Q: The target is the Vibrionales sulfurtransferase complex subunit TusB: MLHIVKTPHQIPSVLAYLADQDAVILVEDSIYAINEGHFSHFLLKNCPASVFFLSNDALARGLTLTTNRYFQGVDFTGFVELTATHEQSMTWE

The starting binder is a nanobody: DVQLVESGGGLVQPGGSLRLSCAASGFTFSRSVMGWFRQAPGKEREFIGAISPRGFVKYYADSEQGRFTISRDNSKNTLYLQMNSLRPEDTAVYYCAKRRNPSGLWTAEDQYDYWGQGTLVTVSS

Predicted complex (target, then binder):
């Protein structure tokens, strides 16, 4: 299942819901959680699922985020592929 | 049956480049997440990076970002690893691997169910 997370306050609930073989993509305001000062940053870093973020939304918010071992940036085409790769998606807002 | 065969390893000088190939057969390559790993002598196997079935999403280990590029050619059932600016610490056996499922943590080694035999890369002056 692909978890599409729109708001940062949903991150703890998403991580508690994760099953084997799930992935997480951060979109909209949830991408602020990638910053080291954010409360949910540590939860995401220790997450057992792949964590992606939509680079377009980071740019729209003036964030300079780079891909690393914990967080992989994707563009809109990559986001579409993630939704097509997972049979189900769940949106958290 | 699933087969993964790495090639392109060899001896290269520090600062040099090398391109590894992984020929895949026995499964639907275009529907699979593929990964590259390496194992240096006396060390645990290390994740290098992974690539989505269509190649639009690529995921790299921190230490490899910027020097290595994963790509795939689904018409040839072949996975590639372009390695640039090679260093002696890149000396290892390099493995391609197929994920069991395209979902989940792409860095999790235990989620890769098929592995090639590996190709040796030696970086030495």
């Amino acid at each position: 299942m692909l978890h599409i997370v729109k708001t940062p306050h949903q991150i703890p609930s998403v991580l508690a819901y994760l099953a084997d073989q799930d992935a997480v993509i951060l979109v909209e305001d949830s991408i602020y959680a990638i910053n080291e000062g954010h409360f949910s940053h540590f939860l995401l870093k220790n997450c057992p699922a792949s964590v992606f973020f939509l680079s377009n939304d980071a740019l729209a918010r003036g964030l300079t985020l780079t891909t690393n071992r914990y967080f992989q940036g994707v563009d809109f085409t990559g986001f579409v592929e993630l939704t097509a790769t997972h049979e189900q998606s769940m949106t958290w807002e | 049956d699933v087969q993964l065969v790495e090639s392109g390893g060899g001896l290269v000088q520090p600062g040099g480049s090398l391109r590894l190939s992984c020929a895949a057969s026995g499964f639907t390559f275009s529907r699979s997440v593929m990964g590259w790993f390496r194992q240096a002598p006396g060390k645990e196997r290390e994740f290098i990076g992974a690539i989505s079935p269509r190649g639009f999403v690529k995921y790299y280990a921190d230490s490899e970002q910027g020097r290595f590029t994963i790509s795939r050619d689904n018409s040839k059932n072949t996975l590639y690893l372009q390695m640039n600016s090679l260093r002696p610490e890149d000396t290892a056996v390099y493995y391609c691997a197929k994920r069991r499922n395209p979902s989940g943590l792409w860095t999790a080694e235990d989620q890769y169910d098929y592995w090639g035999q590996g190709t040796l890369v030696t970086v030495s002056s």

Where does it sit?

A: Its CDR2 covers the target's strand residues Phe52, Gln72 and Val74 and the helix bearing Glu81. CDR3 reaches the target's loops around Gln21, Ser50 and His86. Numbering is sequential along each chain. All structures and binding effects here are computed predictions, not measurements.

Q: The first candidate puts lysine in place of Gly55 and proline in place of Asn101. The originals graze target Glu81 and Gln21, respectively. Is binding impaired?

A: Yes, predicted binding is impaired, and no reliable pose emerges. Both edits restrict the backbone, which may distort the loops. The starting design remains the template, the best so far.

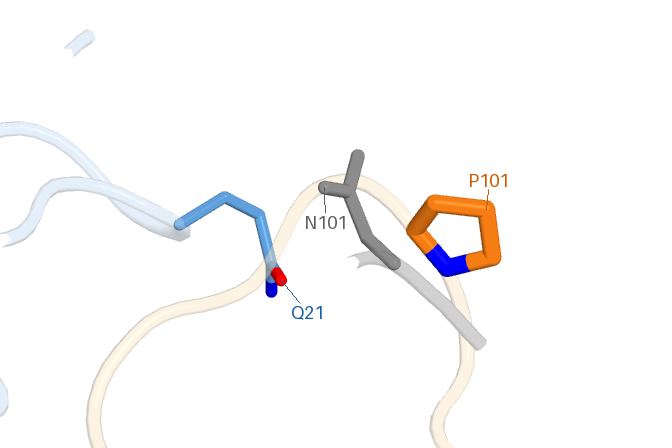
Proline in place of Asn101 near target Gln21, with the old side chain gray, the new orange and the target blue. Dashes in these pictures mark polar contacts in a single prediction; some don't hold up in repeat predictions, and the text doesn't count them.

Q: Take tyrosine in place of Pro53, tyrosine in place of Lys58 and serine in place of Leu105. The proline brushes target Glu81 and Thr85, the lysine's backbone hydrogen-bonds to Gln72, and the leucine rests on Pro48 and Ala49. Would binding suffer?

A: Yes, it is expected to suffer. The pose is uncertain, though losing leucine's hydrophobic contact may contribute.

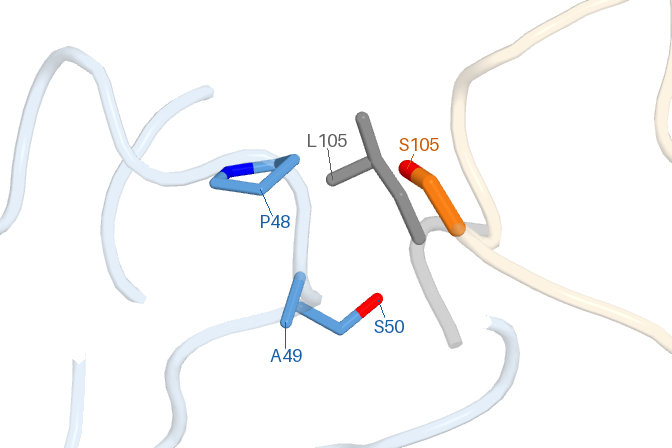
Serine in place of Leu105, beside target Pro48, Ala49 and Ser50.

Q: Is the interaction likely to be reinforced by tyrosine in place of Pro53 alone?

A: No, it is predicted to be undermined, with no dependable pose. Proline may shape the CDR2 turn, or tyrosine may crowd the target's helix.

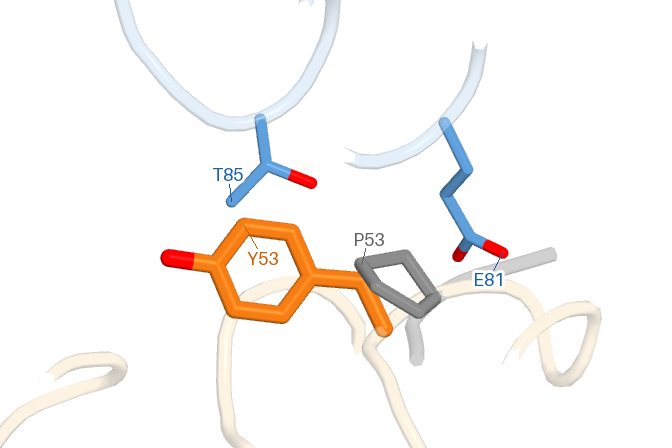
Tyrosine in place of Pro53, near target Glu81 and Thr85.

Q: Consider leucine in place of Gly104, whose backbone hydrogen-bonds to target Gln21 and Ser50. Which binds more tightly, candidate or template?

A: The template, as modelled. The candidate cannot be placed confidently; a side chain here probably keeps the backbone from its partners.

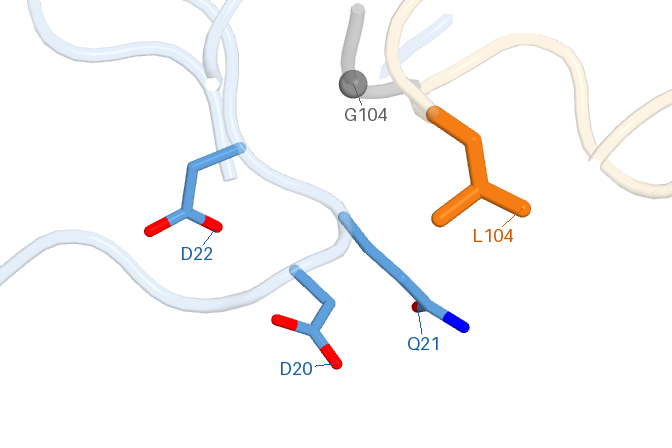
Leucine in place of Gly104, beside target Asp20, Gln21 and Asp22.

Q: Binder Ser103 touches target Gln21 and hydrogen-bonds to His86. Tell me whether arginine in place of Ser103 affects binding.

A: It doesn't appear to in the prediction, so the template stays. Arginine lies against both residues without that bond, while binder Gln65 loses its packing against target Thr67 and binder Arg99 its bond to target Gln21. The added packing may offset these losses.

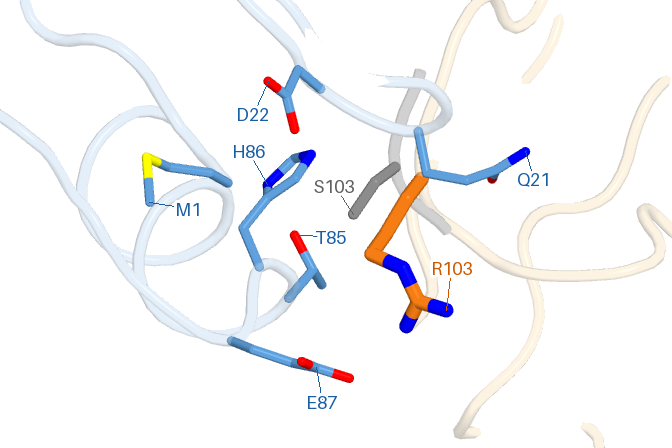
Arginine in place of Ser103, near target Gln21 and His86.

Q: Next come aspartate in place of Ser52, tryptophan in place of Tyr59 and leucine in place of Pro102. The serine hydrogen-bonds to target Glu81, the tyrosine lies across Ser50, Phe52, Arg69 and Gln72, and the proline meets Thr85. Favourable or unfavourable?

A: Unfavourable for predicted binding, with no clear pose. Aspartate may repel target Glu81, but its effect isn't isolated.

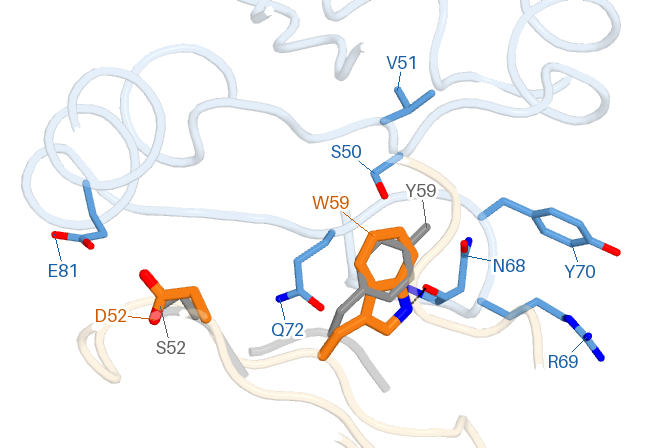
Tryptophan in place of Tyr59 and aspartate in place of Ser52, with target Arg69, Gln72 and Glu81.

Q: Is binding impaired by serine in place of Val57, aspartate in place of Tyr59 and valine in place of Leu105? Binder Val57 nestles among target Phe52, Val74, Gly78 and Leu82; the tyrosine shares Phe52, and the leucine covers Pro48 and Ala49.

A: Yes, computed binding is impaired. The new contacts are unresolved, but small polar groups probably cover this hydrophobic patch poorly.

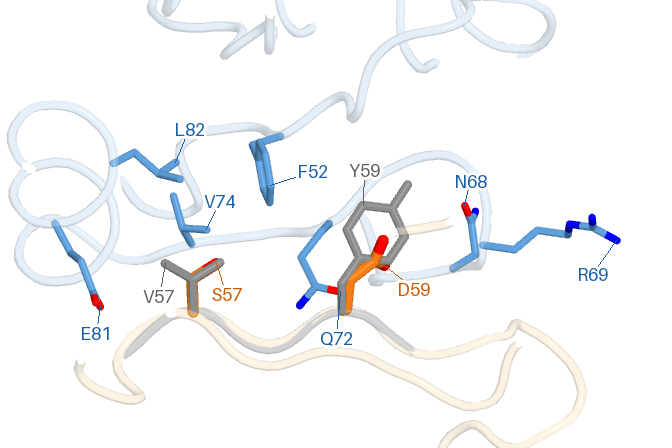
Aspartate in place of Tyr59 and serine in place of Val57, near target Phe52, Val74 and Leu82.

Q: Binder Arg54 leans on target Glu81 and hydrogen-bonds to it through the backbone. With lysine in place of Arg54, would binding suffer?

A: No, predicted binding actually improves, and this becomes the template. Lysine keeps both contacts and the positive charge. Binder Pro53 and Ser103 settle against target Thr85 and His86, while bonds to target Gln72 and Gln21 and packing against Thr67 drop out. That exchange doesn't clearly explain the gain.

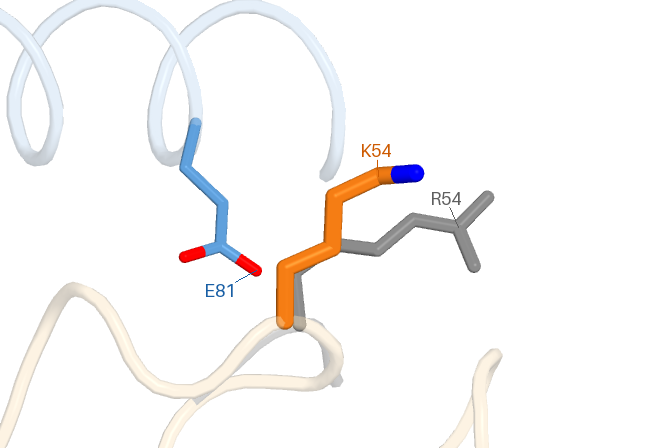
Lysine in place of Arg54, beside target Glu81.

Q: Now take lysine in place of Pro53, glutamate in place of Val57 and asparagine in place of Pro102. Both prolines meet target Thr85, the latter faintly, and the valine fills the hydrophobic patch. Is the interaction likely to be reinforced?

A: No, it is predicted to be severely undermined, without a trustworthy pose. Burying glutamate's charge is one plausible cost.

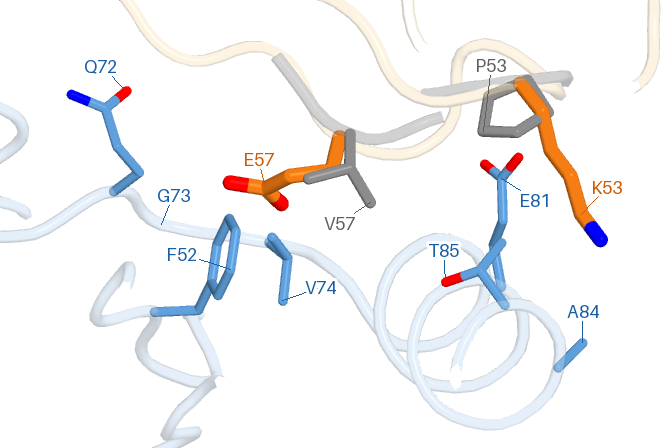
Glutamate in place of Val57 and lysine in place of Pro53, near target Phe52, Val74 and Thr85.

Q: What about glycine in place of Phe56, lysine in place of Arg99 and glycine in place of Asn101? Only the phenylalanine has steady contacts, with target Thr77 and Glu81. Does candidate or template bind more tightly?

A: The template is expected to. The candidate's placement is unclear, but removing the ring may cost packing against the helix.

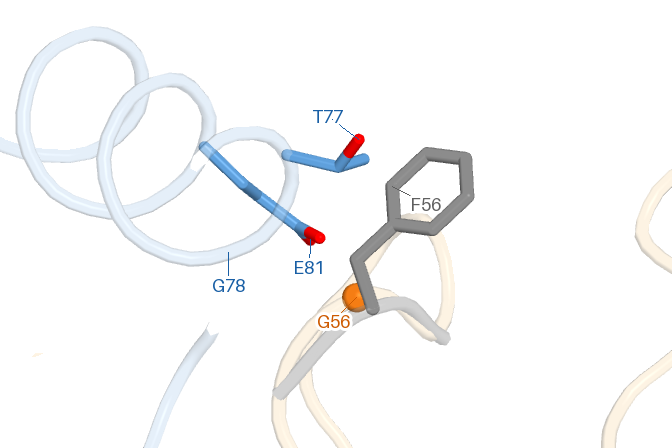
Glycine in place of Phe56, beside target Thr77, Gly78 and Glu81.

Q: Tell me whether asparagine in place of Tyr59 and of Gly104 affects binding. The tyrosine contacts target Phe52, Arg69, Tyr70 and Gln72; the glycine's backbone bonds to Ser50.

A: It seems to: modelled binding weakens, and no pose is convincing. Lost aromatic packing or a crowded CDR3 could be responsible.

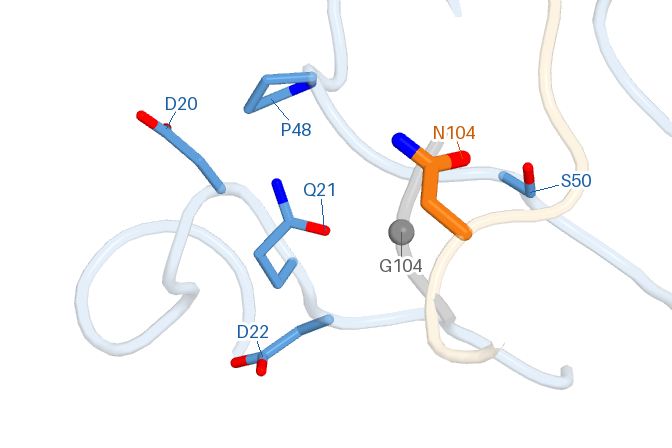
Asparagine in place of Gly104, near target Gln21, Asp22 and Ser50.

Q: Consider tyrosine in place of Phe56, glycine in place of Ser103 and glutamate in place of Gln111. The phenylalanine lies on target Thr77 and Glu81, the serine bonds to Gln21 and touches His86, and the glutamine skims Gln21. Is that favourable or unfavourable?

A: Strongly favourable in the prediction, and all three edits enter the template. Tyrosine keeps the ring's contacts, glycine makes only glancing ones, and glutamate hydrogen-bonds to target Gln21. Binder Pro102 takes over from Pro53 against target Thr85. The bond or a more pliable loop may help, but no edit can be credited alone.

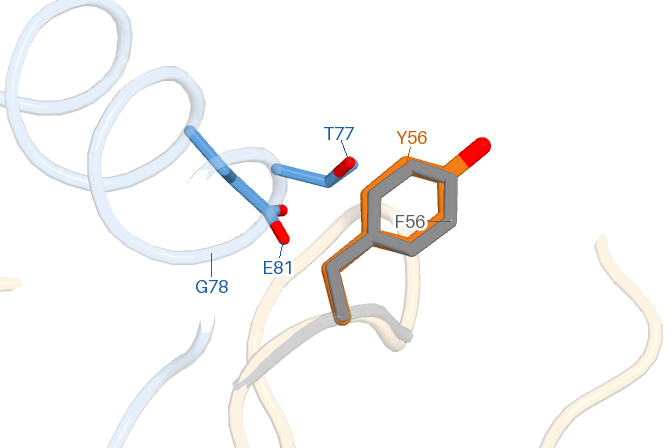
Tyrosine in place of Phe56, beside target Thr77, Gly78 and Glu81.

Q: Is binding impaired by arginine in place of Tyr56, glutamine in place of Gly103 and asparagine in place of Gly104? The tyrosine rests on the target's helix, the first glycine grazes Gln21, Asp22 and His86, and the second bonds backbone to backbone with Asp22 and Ser50.

A: Yes, predicted binding is greatly impaired. No firm pose emerges; the larger side chains may block CDR3's close approach.

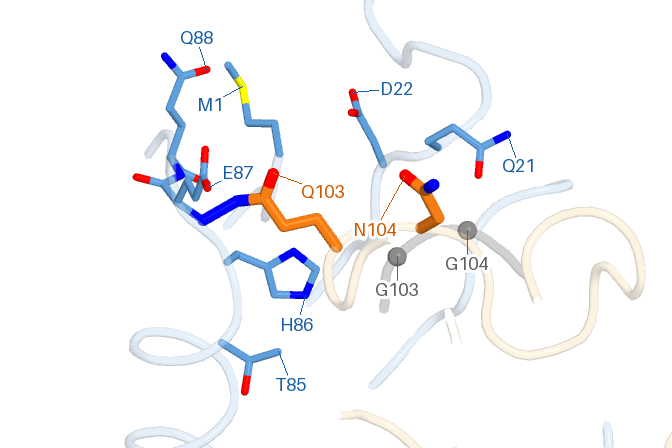
Glutamine in place of Gly103 and asparagine in place of Gly104, near target Gln21, Asp22 and His86.

Q: Take tyrosine in place of Pro102, leucine in place of Gly103 and tyrosine in place of Leu105. The proline meets target Thr85, the glycine makes little contact, and the leucine sits on Ala49. Would binding suffer?

A: Yes, heavily, as computed. The contacts are uncertain, but this much bulk may not fit between the target's loops.

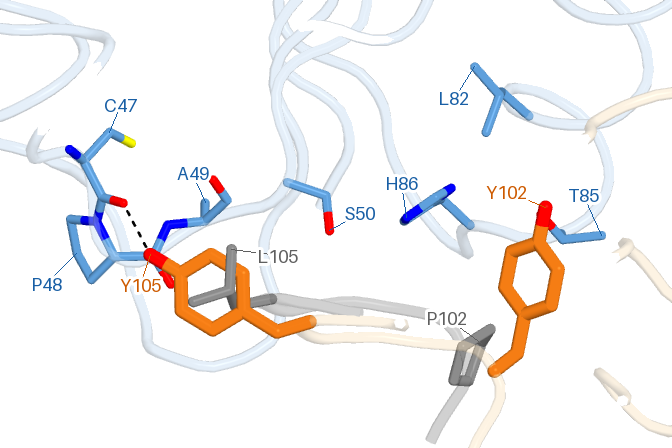
Tyrosine in place of Leu105 and of Pro102, near target Ala49, Thr85 and His86.

Q: Is the interaction likely to be reinforced by asparagine in place of Tyr56, arginine in place of Tyr59 and valine in place of Leu105? The originals lie against target Thr77 and Glu81, the Phe52 area and Ala49, respectively.

A: No, it is expected to be sharply undermined, with the pose unresolved. Losing both rings probably removes important packing.

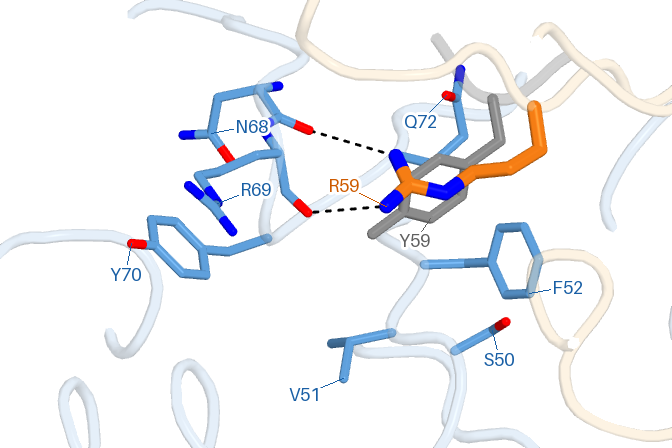
Arginine in place of Tyr59, near target Phe52, Arg69 and Gln72.

Q: Consider arginine in place of Tyr56 and asparagine in place of Pro102, both of which rest on the target's helix. Which binds more tightly, candidate or template?

A: The template, by a wide predicted margin. The candidate has no reliable pose. A positive charge near target Glu81 apparently cannot make up for losing the tyrosine and proline.

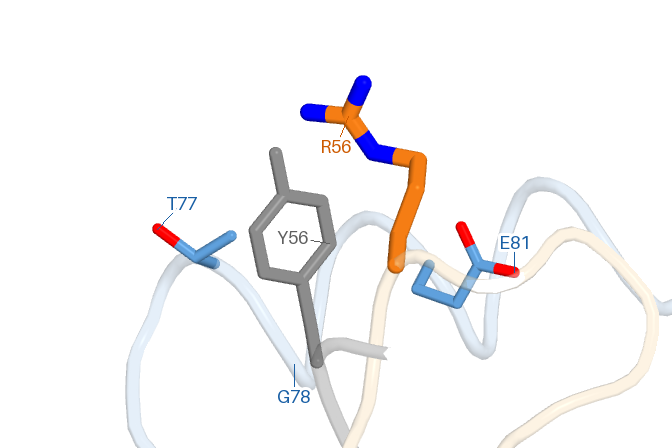
Arginine in place of Tyr56, beside target Thr77, Gly78 and Glu81.

Q: Tell me whether tyrosine in place of Ser32 and lysine in place of Arg99 affect binding. The serine, in CDR1, has no steady contact, and the arginine only brushes target Gln21.

A: They seem to: predicted binding improves, and both join the template. Neither gains a contact, but binder Pro53, Pro102 and Leu105 gain packing against target Thr85, His86 and Pro48, respectively, while binder Gly104 loses a bond to target Ser50. The effect may be indirect, through loop shape.

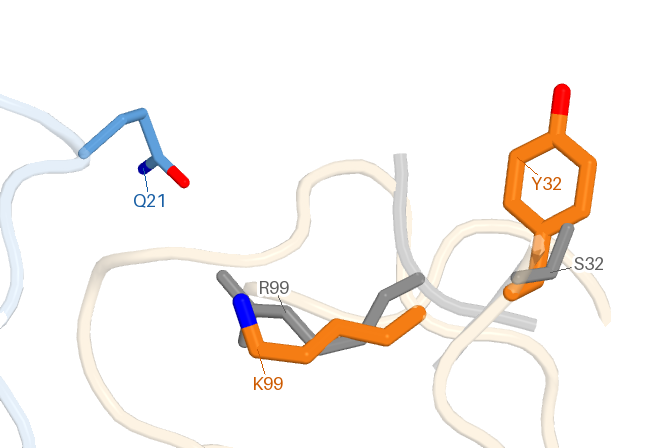
Lysine in place of Arg99 and tyrosine in place of Ser32, with target Gln21.

Q: Which design is best overall?

A: That last candidate: DVQLVESGGGLVQPGGSLRLSCAASGFTFSRYVMGWFRQAPGKEREFIGAISPKGYVKYYADSEQGRFTISRDNSKNTLYLQMNSLRPEDTAVYYCAKKRNPGGLWTAEDEYDYWGQGTLVTVSS

It carries Tyr32, Lys54, Tyr56, Lys99, Gly103 and Glu111. Its predicted binding is far better than the starting design's, with moderate confidence in the interface.

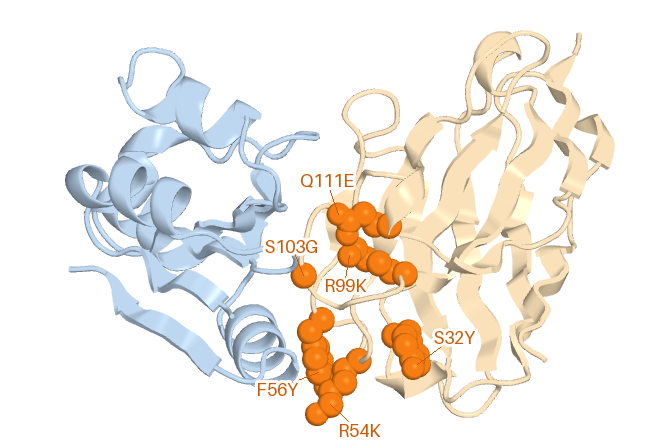
The final complex, with the target pale blue, the binder pale orange and side chains that differ from the start as orange spheres.

Q: What does this target want from a binder?

A: In CDR2, the predictions favour hydrophobic Val57 on the target's Phe52 patch, with aromatic Tyr59 beside it and Tyr56 against the helix. Small, polar Ser52 and the backbone of Lys54 hold target Glu81, with Pro53 between them. In CDR3, they favour a compact loop: Pro102 against target His86, Gly104 pairing its backbone with target Asp22 and Ser50, and hydrophobic Leu105 and Trp106 covering target Pro48 to Ser50 and Phe52.

They disfavour bulk at binder positions 53 and 104. Less certainly, since those edits come in groups, they also disfavour polar residues at 57, an acid at 52, and losing the rings at 56 and 59.